# A helical minibinder on the sheet of a YceI family protein

The surface we looked at was a run of beta strands and bordering loops on a YceI family protein from Saprospiraceae. A 69-residue minibinder covered it with its first two helices.

Target: MIKLVSIVLLFAMALTKANGQGNIFSTQTGTISFISEAPLEIISATSKKMEGVIDATALSFAFAVGIRTFEGFNNGLQQQHFYENYLETDKYPTATYSGKIIEHVDLTKPGTYQVRAKGQLNIHGRSKERILKVELISTGSEIKVSATFLVPLVDHQIEVPRIVNQKIAQEISVAVHGTLTLAVKP

Starting binder: SAKEALEILIAIAKSFLRINEGKGSEEAKYQAQVFIQMLERFASFFKNDKETQKEIDELIDAFKKIANR

Computed backbone of the complex, before any changes:
Amino acid sequence: MIKLVSIVLLFAMALTKANGQGNIFSTQTGTISFISEAPLEIISATSKKMEGVIDATALSFAFAVGIRTFEGFNNGLQQQHFYENYLETDKYPTATYSGKIIEHVDLTKPGTYQVRAKGQLNIHGRSKERILKVELISTGSEIKVSATFLVPLVDHQIEVPRIVNQKIAQEISVAVHGTLTLAVKP
Amino acid sequence: SAKEALEILIAIAKSFLRINEGKGSEEAKYQAQVFIQMLERFASFFKNDKETQKEIDELIDAFKKIANR
């Protein structure tokens, strides 16, 4: 009886330690690409430095990318205009997206999850609530995230002068891919 | 590591605070609550690290000012 009670108490203590550890996944090397398809010019760029965390217990998340980490513009002048004139990166150096996953899913179990993220998308210092369809592929220790969505420039007060409005699209296509790894084991 | 994940969260949280300084929209209040929840989650992993816990607490206090406007 005494030894059985000791075994149960030790098992209960192990369960409480496991329950007290968060299931937090993170990355510093996510990929964001955008494409501006306008009548007179196609502009694309990619960053490989998207950072993010997912709390798989609370189903909350926060992601960011430094605007100056986007590369692959058609030329250096276009890149300079993107950083300095359109996004004003000295003033607004980062874009962010943070919020919650709407569906109640267990991301610690292997599987493919089609979910909706609800959050605030901040670009150019202007926030817009966005509900985005997201694919999450979990192995239990990694979560692969992917999403594709449109960003209207007007939502973020990104002004396109009329002399160039045929070279810069009013809506930008964005693709996100990342692999988040378990930062704290259960 | 938990410390590396916290550093990512702190950077994002500070960016949010800078952007939303002096703002009190309902969207900003909701986001502040999300950040508070995430930061409180991390606090449980750093109970024995007074300096890290102080930084987490200062951020939580800043977000509470936004959430309670």

All the structures and binding effects here were computed, and none was measured.

## The middle of the sheet

Round one put tryptophan in place of the binder's Ile12, which lay on target Ala62, Phe63 and Ala64, and tyrosine in place of Phe35, which lay on target Ser98. Predicted engagement faded sharply. No reliable pose emerged, perhaps because the larger side chains lacked room.

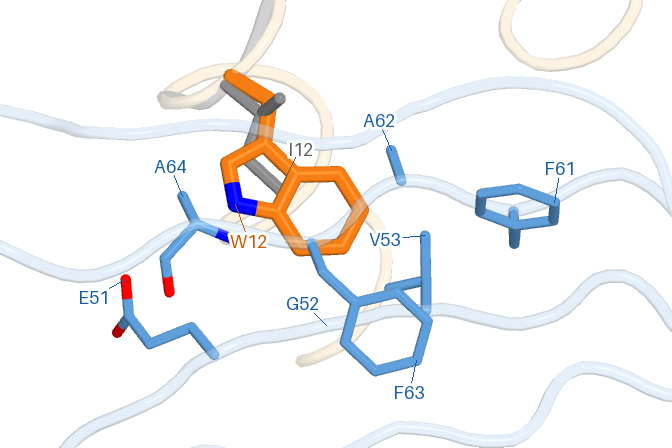
Tryptophan in place of Ile12, overlaid on the earlier pose near target Ala62 to Ala64, with the old side chain gray, the new orange and target residues blue. These views use one predicted model apiece and draw its polar contacts as dashes; some don't hold up in repeat predictions, and the text doesn't count them.

Round two revisited those contacts, with glutamate in place of Ile12 and threonine in place of Phe35. The bottom line was far poorer predicted binding, again without a dependable pose. Burying a charge against alanines would probably be costly.

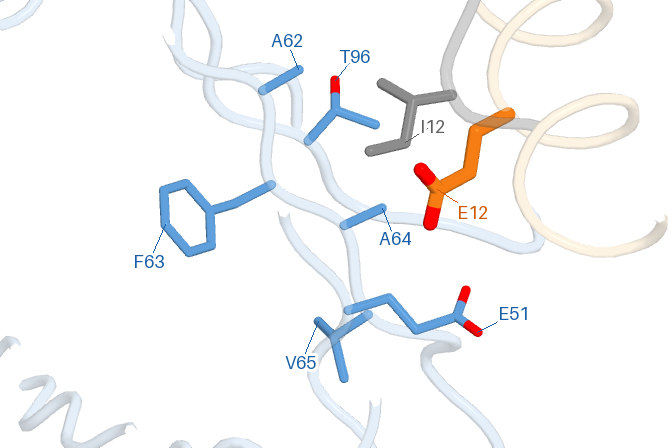
Glutamate in place of Ile12, overlaid on the earlier pose near target Ala62 to Ala64.

Round three put methionine in place of Ile19, which touched target Asn122 and Gly125, and leucine in place of Phe35. The prediction marked this pair as affinity-lowering. Methionine met target Thr96 and Asn122, but leucine only grazed target Ala62, suggesting it left the ring's space unfilled. The binder's Ser15 also lost its hydrogen bond to target Thr94.

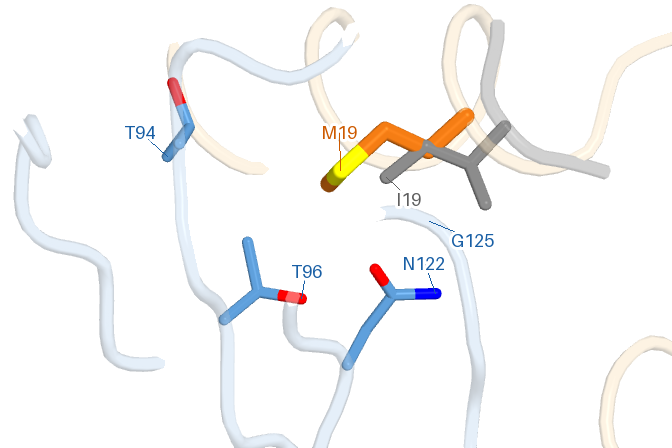
Methionine in place of Ile19, with target Thr94, Thr96, Asn122 and Gly125.

Round four brought valine in place of Ile12 and asparagine in place of Gln31, which hydrogen-bonded to both the side chain and backbone of target Ser98. The binder was expected to bind less tightly. Valine kept isoleucine's partners and added target Thr96. The shorter asparagine lost the backbone bond, making it the likelier culprit.

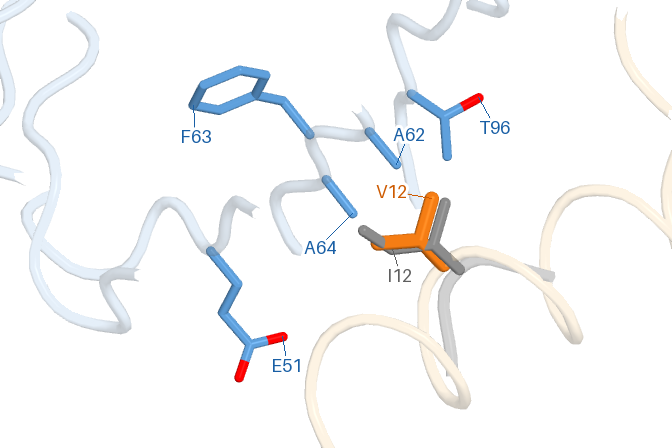
Valine in place of Ile12, with target Ala62 to Ala64 and Thr96.

## The edge around Asp55

Round five put histidine in place of Tyr30, which brushed target Lys100, and glutamate in place of Arg41, which formed a salt bridge with target Asp55 and a hydrogen bond with Thr57. In silico, affinity fell far below the working design's. Histidine found no stable partner, while glutamate sat against Asp55, presumably turning attraction into repulsion.

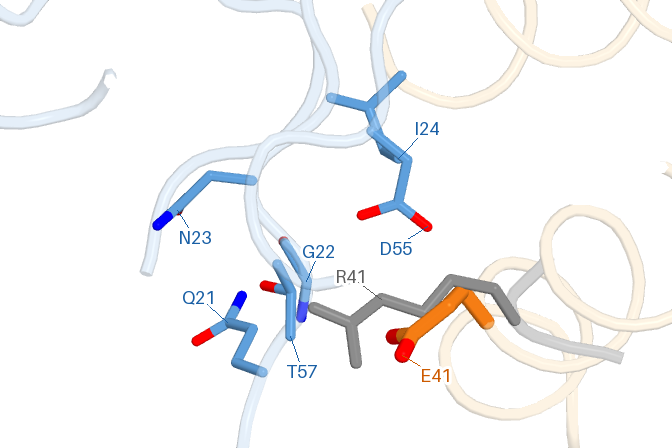
Glutamate in place of Arg41, with target Asp55 and Thr57.

Round six tried lysine in place of Ser1, which skimmed target Ala183, and tyrosine in place of the salt-bridging Arg41. The modeled complex was greatly destabilized and had no trustworthy pose. The missing charge pair seemed a likelier cause than the mutation at the tip.

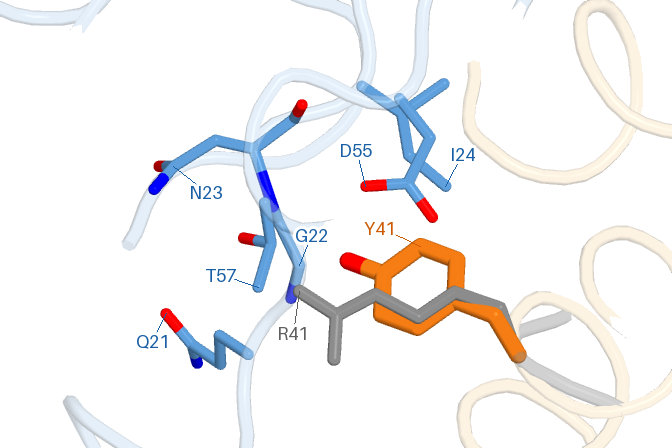
Tyrosine in place of Arg41, overlaid on the earlier pose near target Asp55 and Thr57.

## Along the two contact helices

Round seven put lysine in place of Ile12, over the target's alanines, and methionine in place of Ile19, beside target Asn122. Predicted engagement dropped steeply, and the pose was uncertain. That nonpolar patch apparently suited a positive charge no better than a negative one.

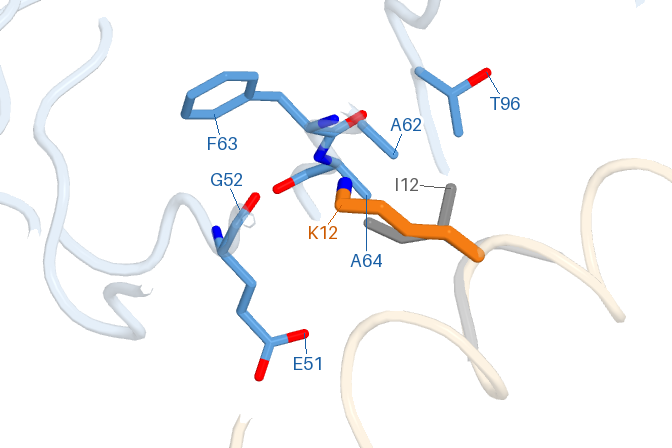
Lysine in place of Ile12, overlaid on the earlier pose near target Ala62 to Ala64.

Round eight used arginine in place of Met38, which rested on target Val53, Ser60 and Phe61, and histidine in place of Phe45, which met target Gly22 and Val184. Predicted binding came out much poorer, with no clear pose. Both mutations added polarity to largely greasy contacts, and either could have been responsible.

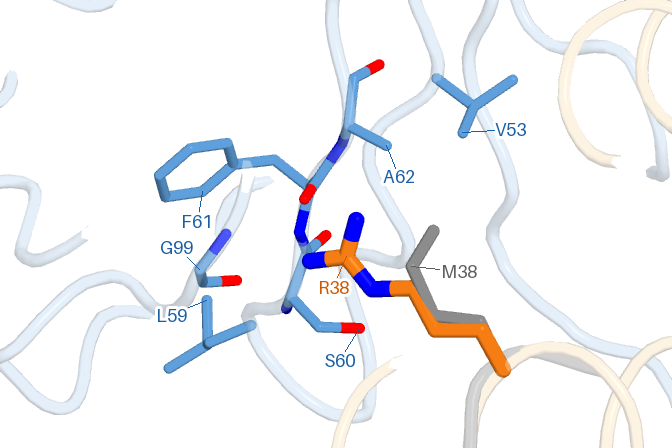
Arginine in place of Met38, overlaid on the earlier pose near target Val53, Ser60 and Phe61.

Round nine put tyrosine in place of Ile8, which sat against target Gln28, Glu51, Gly52 and Val53, and threonine in place of Tyr30, near target Lys100. The variant was classed as strongly affinity-lowering in prediction. It had no credible pose, possibly because a ring could not fit so close to the strand.

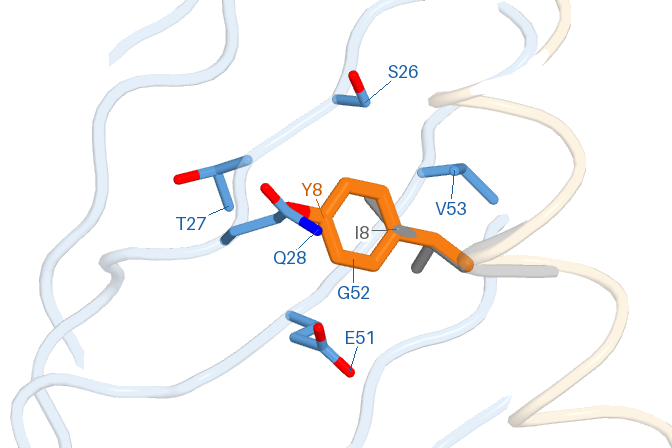
Tyrosine in place of Ile8, overlaid on the earlier pose near target Glu51 to Val53.

Round ten was subtler: leucine in place of that same Ile8, and alanine in place of Glu27, which touched target Gln120. The binder was expected to bind far less tightly. Alanine still met Gln120, but leucine lost target Gly52 and Val53, and the binder's Ser15 lost its hydrogen bond. Isoleucine's branching near the backbone may have mattered.

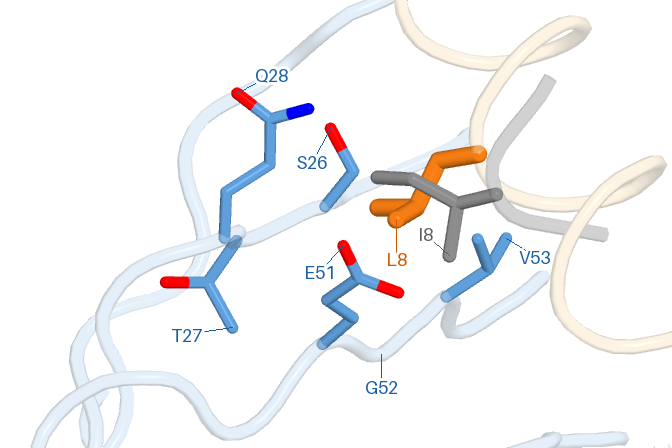
Leucine in place of Ile8, with target Gln28 and Glu51 to Val53.

Round eleven put glutamine in place of Ala5, which lightly touched target Ile24, Ser26, Val53 and Ala183, and leucine in place of Arg41, the partner of target Asp55. Computed affinity declined heavily, leaving no convincing pose. Leucine could not form the salt bridge, and glutamine may have crowded a small space.

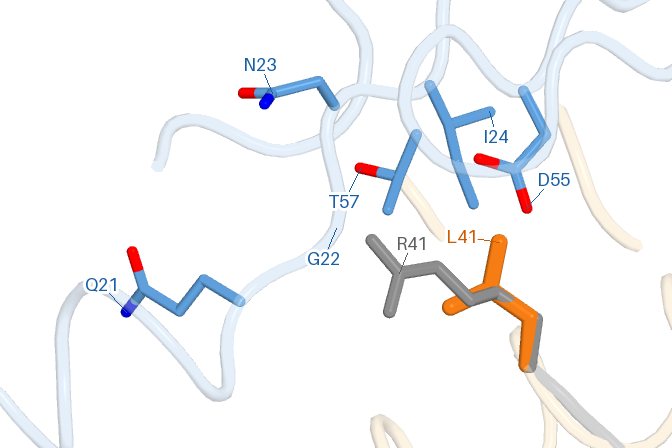
Leucine in place of Arg41, overlaid on the earlier pose near target Asp55 and Thr57.

Round twelve tried proline in place of Ile8, over target Gly52, and asparagine in place of the lightly engaged Tyr30. When modeled, the complex was severely destabilized. The pose was unresolved, and proline plausibly disrupted the first helix.

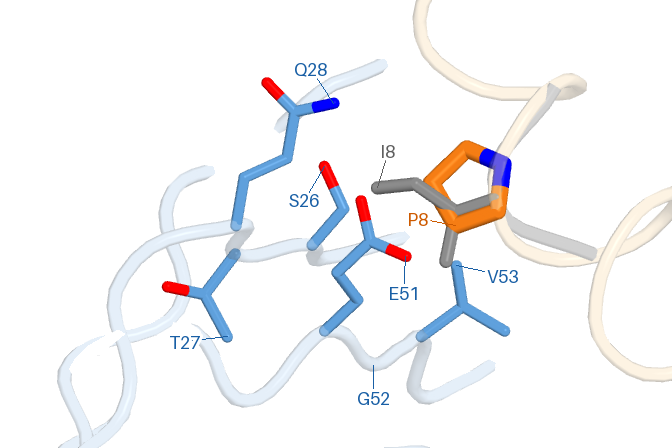
Proline in place of Ile8, overlaid on the earlier pose near target Glu51 to Val53.

## The rim and its neighboring strands

Round thirteen paired valine in place of Ile12, on the alanine patch, with tyrosine in place of Ile19, beside target Asn122 and Gly125. Predicted engagement intensified, and this became the working design. Valine lay on target Ala62, Phe63 and Thr96. Tyrosine leaned on target Tyr92 and Gly125 and hydrogen-bonded to the backbone of Lys91. That anchor may have outweighed the loss of the binder's Ser15 bond and some Ile8 packing, though tyrosine was never tried alone.

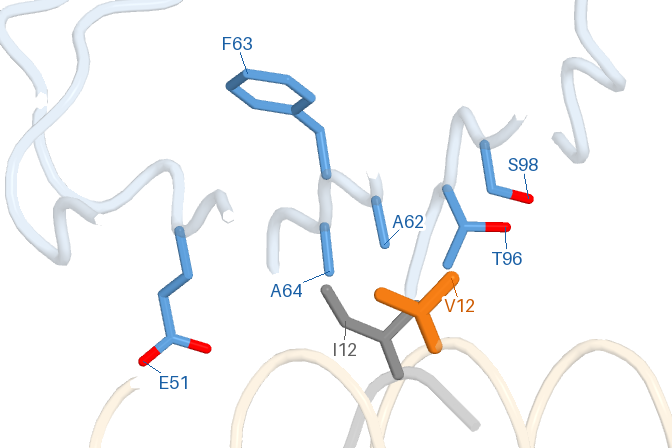
Valine in place of Ile12, with target Ala62, Phe63 and Thr96.

Round fourteen put tyrosine in place of Glu27, now near the like charge of target Glu129, and alanine in place of Gln31, which bonded to target Ser98. The bottom line was much weaker predicted binding, without a reliable pose. Alanine could make no side-chain hydrogen bond, and tyrosine may have been too bulky.

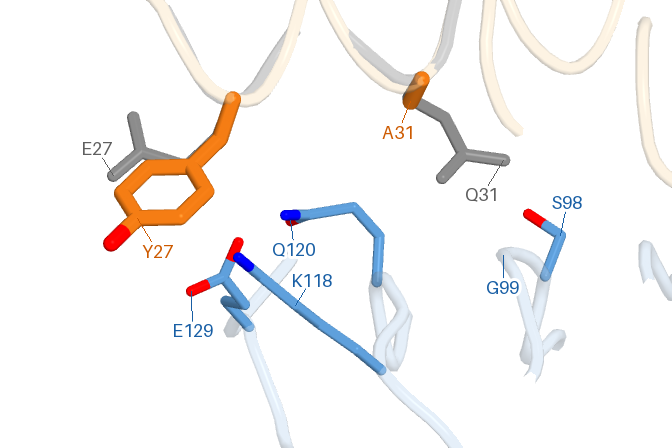
Alanine in place of Gln31 and tyrosine in place of Glu27, overlaid on the earlier pose near target Ser98, Gln120 and Glu129.

Round fifteen put phenylalanine in place of Tyr19, which bonded to target Lys91, and tyrosine in place of Arg41, which paired with target Asp55. The prediction labeled this heavily affinity-lowering. Phenylalanine kept the ring packing but lacked the bonding hydroxyl. Tyr41 turned toward target Ile24 and bonded to the backbone of Gly20, apparently poor compensation for the salt bridge.

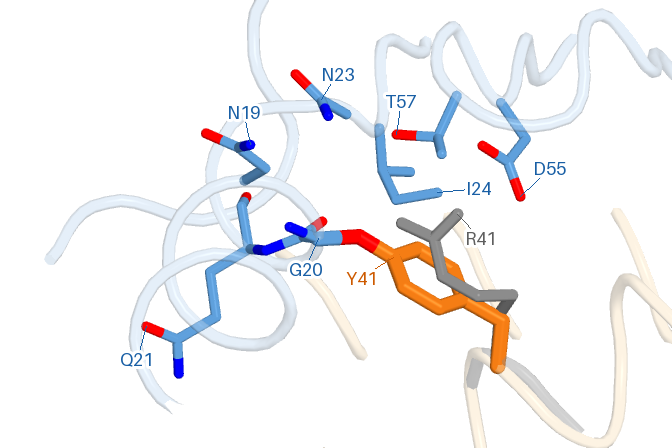
Tyrosine in place of Arg41, with target Gly20, Ile24 and Asp55.

Round sixteen brought glutamine in place of Glu27, near target Glu129, and valine in place of Ile66, a third-helix residue with no lasting target contact. The binder was expected to bind more tightly, and both mutations joined the working design. Glutamine only brushed target Gln120 and Glu129, so relief of repulsion was a plausible reason. The binder's Arg41 also settled against Asp55. Val66 stayed clear of the target, leaving any contribution from it unexplained.

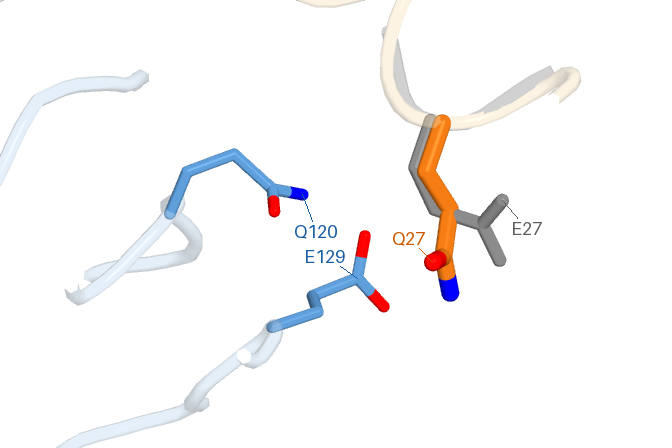
Glutamine in place of Glu27, with target Gln120 and Glu129.

Round seventeen put asparagine in place of Gln31, bonded to target Ser98, and tyrosine in place of Phe45, now resting on target Ile24. In silico, affinity dropped far below the working design's. Asparagine kept glutamine's contacts, but tyrosine left Ile24 and just grazed target Lys185, while the binder's Tyr19 lost its bond to Lys91. The added hydroxyl may have been unwelcome on that nonpolar spot.

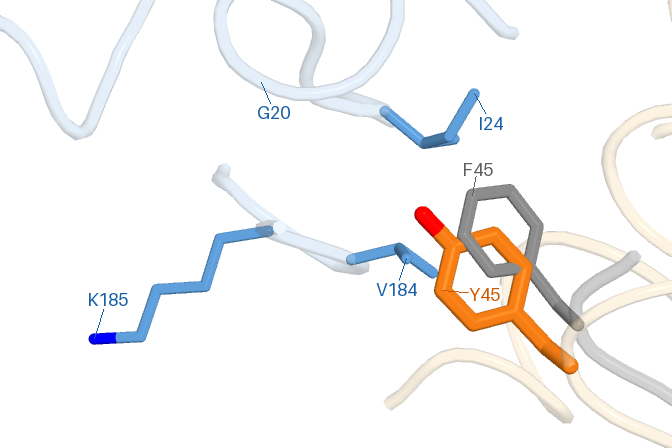
Tyrosine in place of Phe45, with target Ile24, Val184 and Lys185.

## The whole interface

The best design came from round sixteen and carried Val12, Tyr19, Gln27 and Val66. Its modeled interface was confident, and its predicted binding far exceeded the starting design's.

Final binder: SAKEALEILIAVAKSFLRYNEGKGSEQAKYQAQVFIQMLERFASFFKNDKETQKEIDELIDAFKKVANR

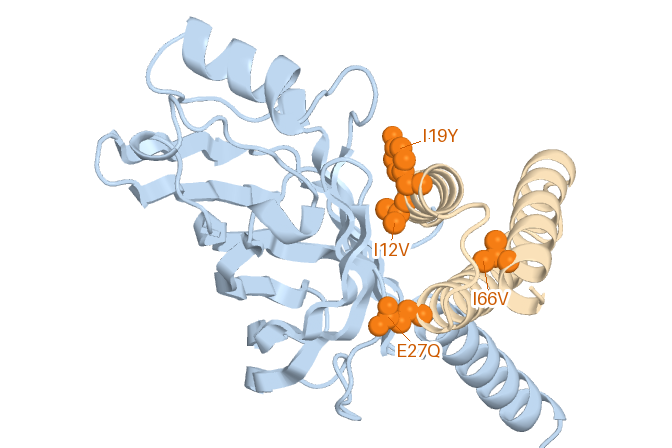
The final complex, with the target pale blue, the binder pale orange and side chains that differ from the start as orange spheres.

So what did this target want? Mutations always came in pairs, so each preference is an inference. On the binder's first helix, the predictions favored compact, branched, nonpolar side chains: isoleucine at 8 over target Gly52, and valine or isoleucine at 12 over target Ala62 and Phe63. At 19 they favored tyrosine, which could both pack on target Tyr92 and bond to the Lys91 backbone.

On the second helix, they favored neutral glutamine at 27 near target Glu129, glutamine at 31 for target Ser98, and arginine at 41 for target Asp55. Phe35, Met38 and Phe45 supplied nonpolar packing. The predictions argued against rings or proline at 8, bulk or charge at 12, added polarity at 35, 38 or 45, a shorter side chain at 31, and giving up the salt bridge at 41.